# Shaping a minibinder against a Hymenobacter STAS/SEC14 protein

The binder covers a surface made mostly of loops, where acidic side chains lie among aromatic rings and a methionine. This surface belongs to the target, a STAS/SEC14 domain-containing protein from Hymenobacter.

Target sequence: MIYHSPEHNYLLAEWRGHHDSESARLGCQRLLQEVYKTGSKRLLNDSSEVFGEWKELAAWIGATFIPQLQQAGIEAIAWVNAMDWPARSCVASSVHHTPHPVVTIFDFDQLEEARHWLQAGS

The starting design, a 66-residue minibinder, meets it with helices 2 and 3.

Starting sequence: MSLREELEEVFEKLTEVLIEANSKGLLSDGTFKWIYGFAVENYEEGSEESLETLRKMYKRYERKLQ

Predicted starting complex, target first:
């Protein structure tokens, strides 16, 4: 689910349940479309309830997709981490491959802290 | 409290808030099964790290219910 906050000019992307490389790629495509549609500069990426693994896609997310978000206008991403190992390792891999520091990681219990960080840093 | 007692207390509280979140539609049945299963795995492991994980889970869902 993707929610736009016009008054704060940010997107909230909520990822839920089991994901693999195919479902993660589809979610990325939808998110990029919403960034272009809304002109949002800030993204709250909530993966706290994600399970599963997308190893094949993780490098692409960091090296290609996140730069695509930046080209579309994203200036800051708060990425709320998953609870369990496979998804957490994929998040770490994606961030490792990101060429410019645009992502700040928050743990799965820190969603409100992540939201405040995006609002305050803007 | 002992480690075992702390694990039992937080697991009971976490179970309650997960059931409530599911009943209120904040968690689908499918997502609830994954999260509850993960909670059970941590409770059965019973380490200091598991206790910290269960406490973070409880904090998250307590906040969502507010």
């Amino acid at each position: 689910m993707i929610y736009h906050s016009p008054e704060h000019n940010y997107l909230l992307a909520e990822w839920r349940g089991h994901h693999d490389s195919e479902s993660a790629r589809l979610g990325c495509q939808r998110l990029l479309q919403e960034v272009y549609k809304t002109g949002s500069k800030r993204l709250l990426n909530d993966s706290s309830e994600v399970f599963g693994e997308w190893k094949e896609l993780a490098a692409w997310i960091g090296a290609t997709f996140i730069p695509q978000l930046q080209q579309a206008g994203i200036e800051a991403i708060a990425w709320v981490n998953a609870m369990d190992w496979p998804a957490r390792s994929c998040v770490a891999s994606s961030v490792h491959h990101t060429p410019h520091p645009v992502v700040t990681i928050f743990d799965f219990d820190q969603l409100e802290e992540a939201r405040h960080w995006l609002q305050a840093g803007s | 409290m002992s480690l075992r007692e702390e694990l039992e207390e937080v697991f009971e509280k976490l179970t309650e808030v997960l059931i409530e979140a599911n009943s209120k539609g904040l968690l689908s049945d499918g997502t609830f099964k994954w999260i509850y299963g993960f909670a059970v795995e941590n409770y059965e492991e019973g380490s200091e790290e598991s206790l910290e994980t269960l406490r973070k889970m409880y904090k998250r869902y307590e906040r969502k219910l507010q």

All structures and effects on binding here are computed predictions, not measurements. Mutations are always in the binder, and each candidate is built on and compared with the reference, the best design so far.

## I35Q, F38L, R60E

Problem: Ile35 and Phe38 lie against target Phe51, while Arg60 forms salt bridges with target Asp46 and Glu49. Are these mutations expected to increase affinity?

Solution: No; a large decrease is expected, with no reliable placement of the binder. Charge repulsion at position 60 may contribute.

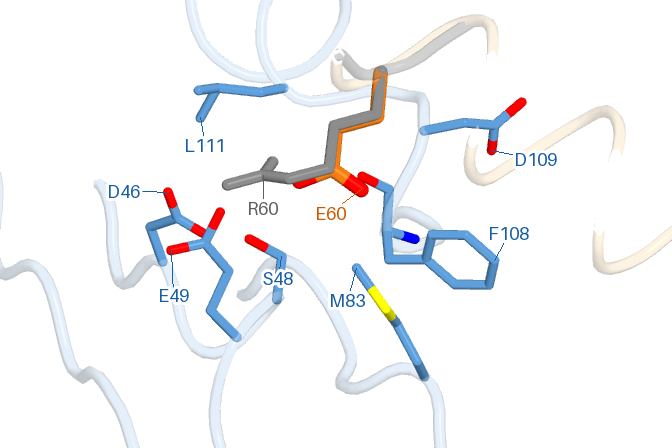
R60E overlaid on the reference pose, with the old side chain gray, the new one orange, and target residues including Asp46 and Glu49 blue. These views use one predicted model apiece and draw its polar contacts as dashes; the text follows the consensus of the predictions, so the two can differ.

## I35Y, M57I, R60Y, Y61N

Problem: Ile35, Arg60 and Tyr61 all contact target Glu49, and Met57 rests on target Met83 and Phe108. Where does this candidate land relative to the reference?

Solution: Far below it, by prediction. No convincing complex emerges, perhaps because so much packing changes at once.

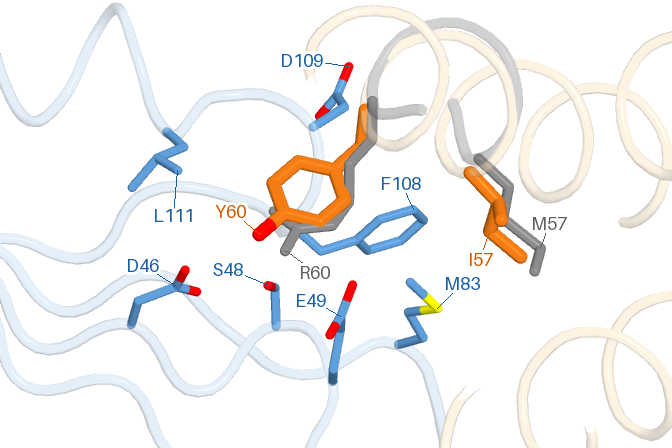
R60Y and M57I overlaid on the reference pose near target Glu49, Met83 and Phe108.

## T53E, K56A, K64E

Problem: On helix 3, Thr53 grazes target Phe108, while Lys56 and Lys64 pair with target Asp107 and Glu49, respectively. What happens to binding?

Solution: Predicted binding deteriorates sharply, and the pose is uncertain. Removing lysines and adding acids probably suits this acidic surface poorly.

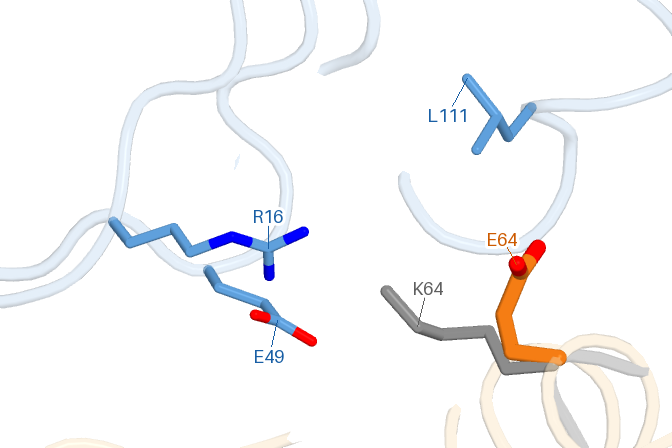
K64E overlaid on the reference pose near target Arg16 and Glu49.

## T31Y, K59R

Problem: Thr31 touches target Glu49, and Lys59 pairs with target Asp109 and Glu113. By your best estimate, is binding strengthened, weakened or preserved?

Solution: Greatly weakened, by this estimate, with no dependable pose. Since K59R keeps the charge, the bulky tyrosine is the likelier culprit, though it is not tested alone.

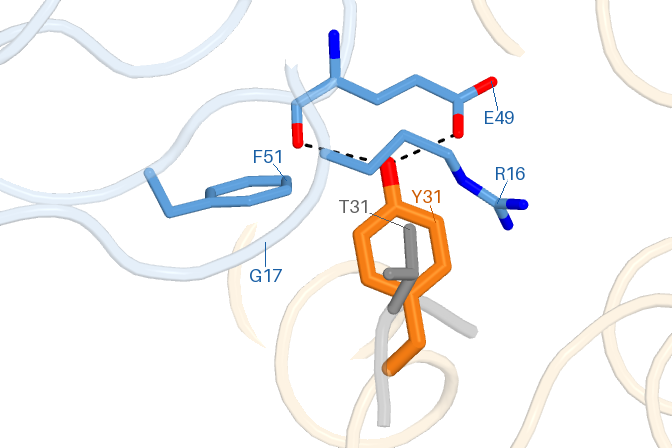
T31Y near target Gly17, Glu49 and Phe51.

## Y61A

Problem: Tyr61, on helix 3, hydrogen-bonds to target Glu49 and lies against both it and Met83. What does Y61A do to the strength of the complex?

Solution: It greatly weakens the modelled complex, leaving no trustworthy pose. Alanine lacks both ring and hydroxyl, suggesting that the tyrosine is an anchor.

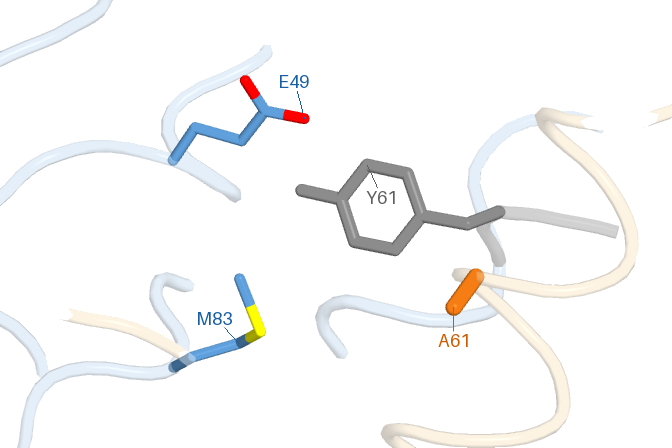
Y61A beside target Glu49 and Met83.

## W34L

Problem: Trp34, on helix 2, rests against target His18 and Phe51. In what direction, if any, would W34L move binding?

Solution: Upward, by prediction, and this becomes the reference. Leu34 keeps target Phe51 and touches Gly17 instead of His18, so the smaller hydrophobe may fit this loop better. Binder Glu41 also no longer sits near the like charge of target Asp84.

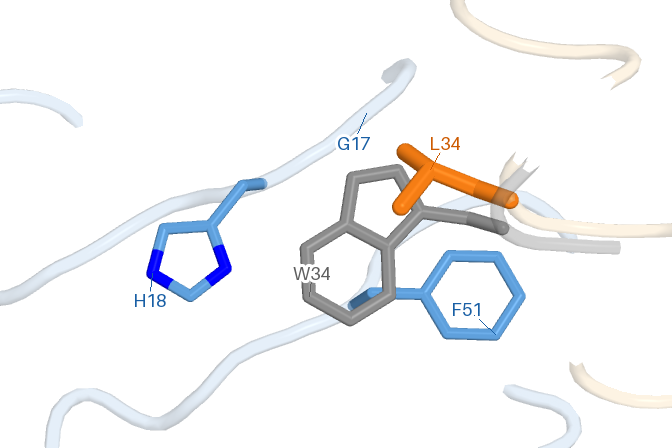
W34L beside target Gly17, His18 and Phe51.

## F38K, T53Y

Problem: Phe38 covers target Phe51, Met83 and Asp84, while Thr53 just reaches target Phe108. Is this pair expected to increase affinity?

Solution: No; a decrease is expected. Lys38 gains a salt bridge to target Asp84, and Tyr53 hydrogen-bonds to the backbone of target Met83. However, binder positions 38 and 57 both lose their packing against that methionine, which may outweigh the gains.

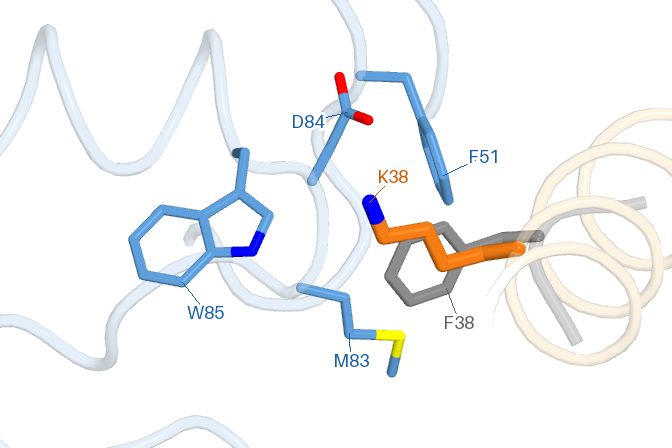
F38K beside target Phe51, Met83 and Asp84.

## Y61H

Problem: Tyr61 hydrogen-bonds to target Glu49 and leans on target Met83. Where does Y61H land relative to the reference?

Solution: Far below it, as computed. His61 keeps target Met83 but loses Glu49, and binder Arg60 sheds some contacts too. Histidine is probably too short to replace the tyrosine hydroxyl.

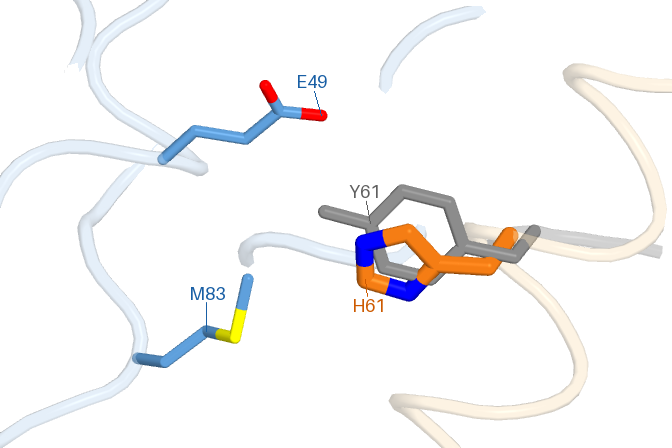
Y61H beside target Glu49 and Met83.

## L34E, R60F

Problem: Leu34 touches target Gly17 and Phe51, while Arg60 pairs with target Asp46 and Glu49. What happens to binding with these mutations?

Solution: Binding is predicted to deteriorate. Glu34 hydrogen-bonds to target His18, and Phe60 meets target Ser48, Met83 and Asp109. These contacts apparently fail to offset the lost salt bridges and reduced packing by binder Phe38 and Met57.

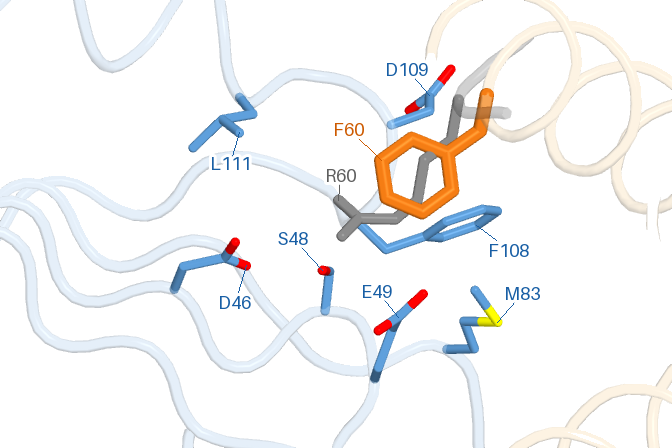
R60F near target Ser48, Met83 and Asp109.

## T31Y, F38R, M57I, K59F

Problem: Thr31 touches target Glu49, Phe38 and Met57 share target Met83, and Lys59 pairs with target Asp109. Would you estimate stronger, weaker or unchanged binding?

Solution: Much weaker, by this estimate. The binder cannot be placed reliably, so no contacts explain the result. T31Y again accompanies a steep drop but is still not isolated.

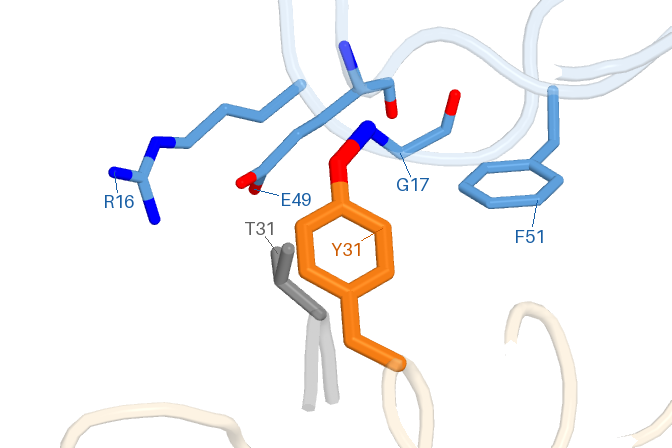
T31Y near target Arg16, Glu49 and Phe51.

## N42D

Problem: Asn42, on helix 2, makes no consistent contact with the target. What does N42D do to the strength of the complex?

Solution: It is predicted to weaken it greatly, and the pose becomes uncertain. Extra negative charge might matter, but the contacts offer no explanation.

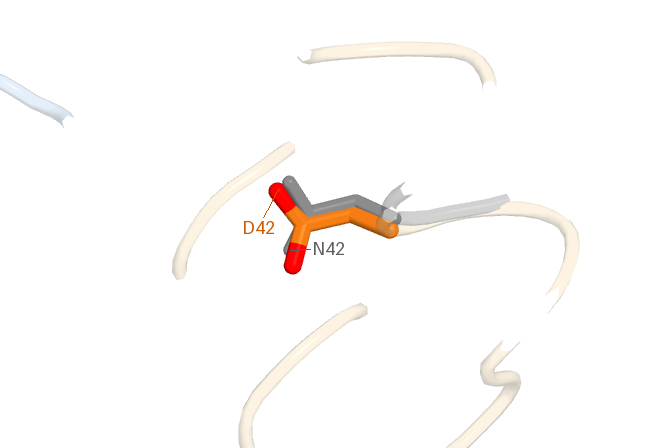
N42D overlaid on the reference pose, with no target residue close enough to draw.

## I35V, K64R

Problem: Ile35 lies against target Glu49 and Phe51, while Lys64 now only brushes that glutamate. In what direction, if any, would these mutations move binding?

Solution: Upward, as modelled, and both carry forward. Val35 retains only target Phe51, Arg64 sits near the like-charged target Arg16, and binder Arg60 loses its bridge to target Asp46. These contacts do not explain the gain.

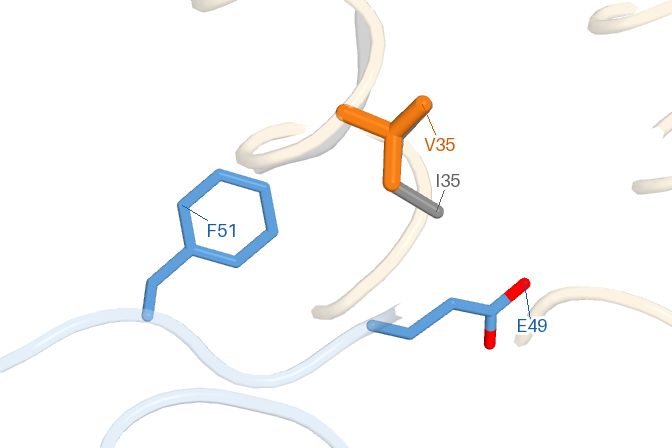
I35V beside target Glu49 and Phe51.

## F38S

Problem: Phe38 spans target Phe51, Met83 and Asp84. Is F38S expected to increase affinity?

Solution: No; a large decrease is expected. Ser38 hydrogen-bonds to target Asp84, and contacts with target Trp85 appear elsewhere, but binder Arg63 loses its bridge to target Glu113. In this setting, the gains seem unable to replace the ring's packing.

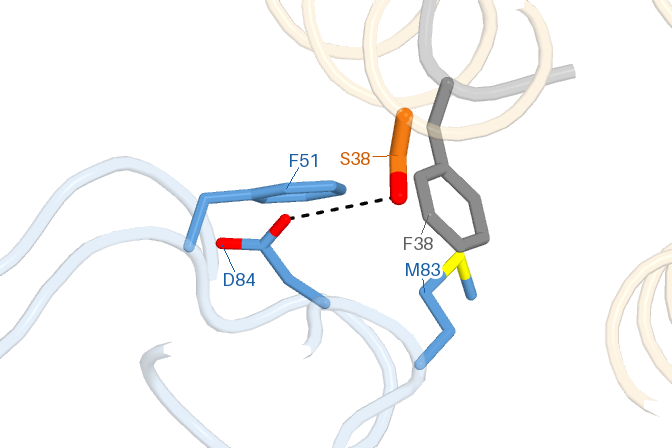
F38S beside target Phe51, Met83 and Asp84.

## G30E, F38S, E41R, R60V

Problem: Gly30 has no lasting target contact, Phe38 and Glu41 sit by target Asp84, and Arg60 bonds to target Ser48, Glu49 and the Phe108 backbone. Where does this candidate land?

Solution: Above the reference, by prediction, and all four mutations are kept. Ser38 hydrogen-bonds to target Asp84, Arg41 forms a salt bridge with it, and Val60 rests on target Phe108 and Asp109. Glu30 finds no steady partner. Turning repulsion into attraction at position 41 may help accommodate the serine, though no single mutation can take the credit.

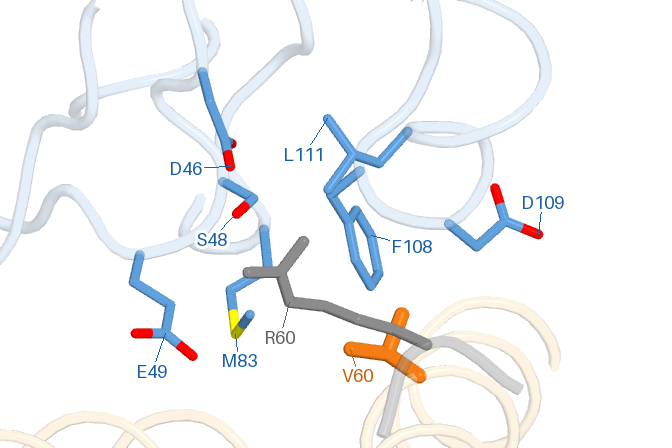
R60V near target Glu49, Phe108 and Asp109.

## T31S, V35M, R63K

Problem: Val35 contacts target Phe51 and Met83, while Thr31 and Arg63 skim target Glu49 and Asp109, respectively. What happens to binding?

Solution: Predicted binding deteriorates sharply. Met35 adds contact with target Glu49, Lys63 has no steady partner, and binder Thr53 loses its packing against target Phe108. These modest shifts hardly explain the drop, although methionine may crowd the site.

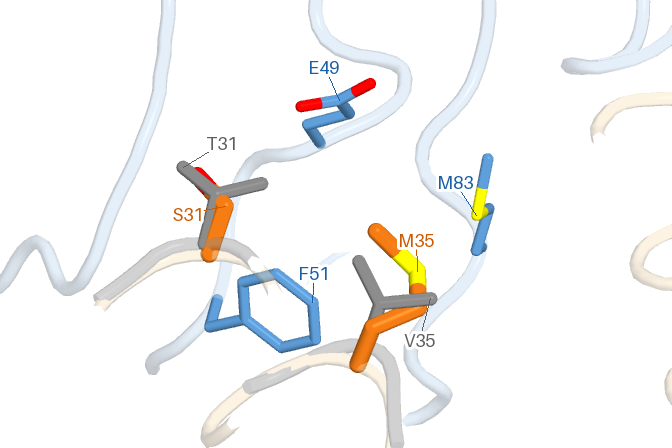
V35M and T31S near target Glu49, Phe51 and Met83.

## V17A, S38F, R55Q, V60F

Problem: Ser38 bonds to target Asp84, and Val60 touches target Phe108 and Asp109. Val17 and Arg55 lack regular target contacts. What is your best estimate of the effect on binding?

Solution: It weakens, by this estimate. Phe38 regains its earlier packing, and Phe60 meets target Ser48, Met83 and Asp109 but not Phe108. The ring may be too bulky at position 60, or the mutations outside the interface may unsettle the binder's fold.

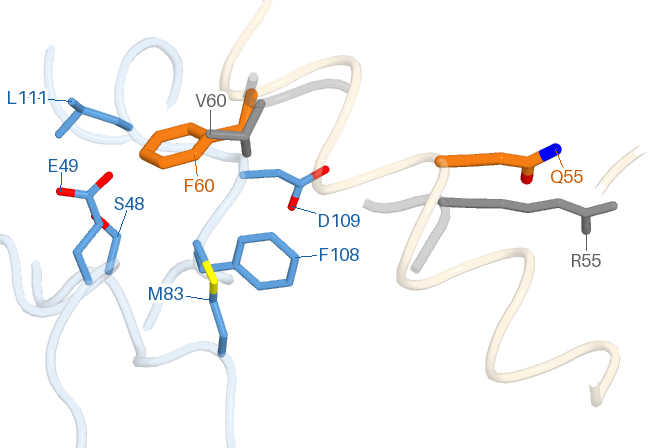
V60F and R55Q, with target Ser48, Met83, Phe108 and Asp109.

## T31S, S38E, R41K, Y61I

Problem: Ser38 and Arg41 hold target Asp84, while Tyr61 bonds to target Glu49, which Thr31 grazes. What do these mutations do to the strength of the complex?

Solution: They greatly weaken it, as computed. Glu38 brings a like charge to target Asp84, Lys41 and Ile61 lack stable contacts, and Ser31 merely brushes target Gly17. Losing polar bonds to both target acids is a plausible cause.

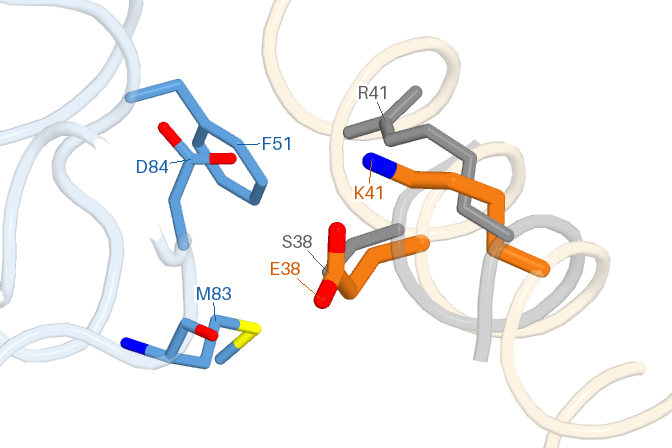
S38E and R41K near target Phe51, Met83 and Asp84.

## N42D, Y43R, S50H

Problem: Asn42 and Tyr43 on helix 2, and Ser50 on helix 3, have no persistent target contacts. In what direction, if any, would binding move?

Solution: Upward, by prediction, giving a new reference. His50 settles against target Trp85, Asp42 just reaches it, and Arg43 stays unengaged. Binder Glu49 also touches that tryptophan, and binder Thr53 hydrogen-bonds to it. The wider interface may explain the gain, despite the predicted harm from N42D alone in an earlier reference.

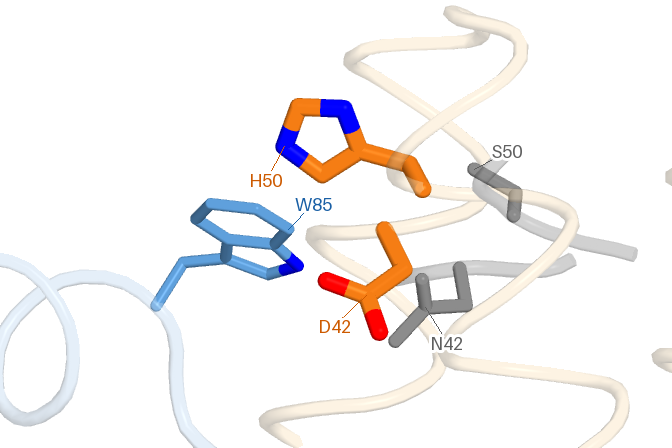
S50H and N42D beside target Trp85.

## L34K, R41I, R63Q, R64W

Problem: Leu34 touches target Gly17 and Phe51, and Arg63 skims target Asp109. Arg41 and Arg64 pair with target Asp84 and Glu49, respectively. Is an increase in affinity expected?

Solution: No; a decrease is expected. Lys34 keeps only target Phe51, Trp64 grazes target Glu49, and Ile41 and Gln63 have no steady partners. The lost salt bridges probably contribute.

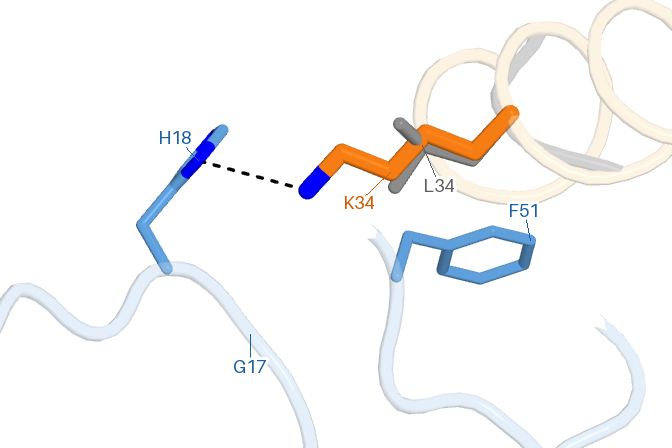
L34K beside target Gly17, His18 and Phe51.

## What this target wants from a binder

The best design overall carries G30E, W34L, I35V, F38S, E41R, N42D, Y43R, S50H, R60V and K64R. It is predicted to bind far better than the start, with a confidently modelled interface.

Final sequence: MSLREELEEVFEKLTEVLIEANSKGLLSDETFKLVYGSAVRDREEGSEEHLETLRKMYKVYERRLQ

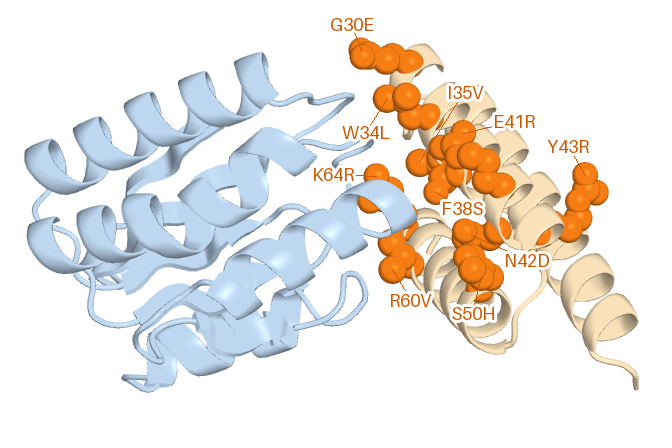
The final complex, with the target pale blue, the binder pale orange and the mutated side chains as orange spheres.

On helix 2, the predictions favor modest hydrophobes, Leu34 and Val35, against target Phe51. They also favor a design in which Ser38 and Arg41 together engage target Asp84, whereas serine introduced alone fares much worse than phenylalanine.

On helix 3, the clearest preference is for Tyr61, whose ring and hydroxyl reach target Met83 and Glu49. Met57 and Val60 supply nonpolar packing against target Phe108, while binder Glu49, His50 and Thr53 gather around target Trp85. Positive side chains at binder positions 56, 59 and 64 complement target Asp107, Asp109 and Glu49, respectively.

The predictions disfavor shortening Tyr61. With less certainty, because the mutations come in groups, they also disfavor tyrosine at position 31, aromatic rings at position 60 and acids facing the target's acids. Context matters as well: F38S and N42D each lower predicted binding alone, yet both belong to the best design.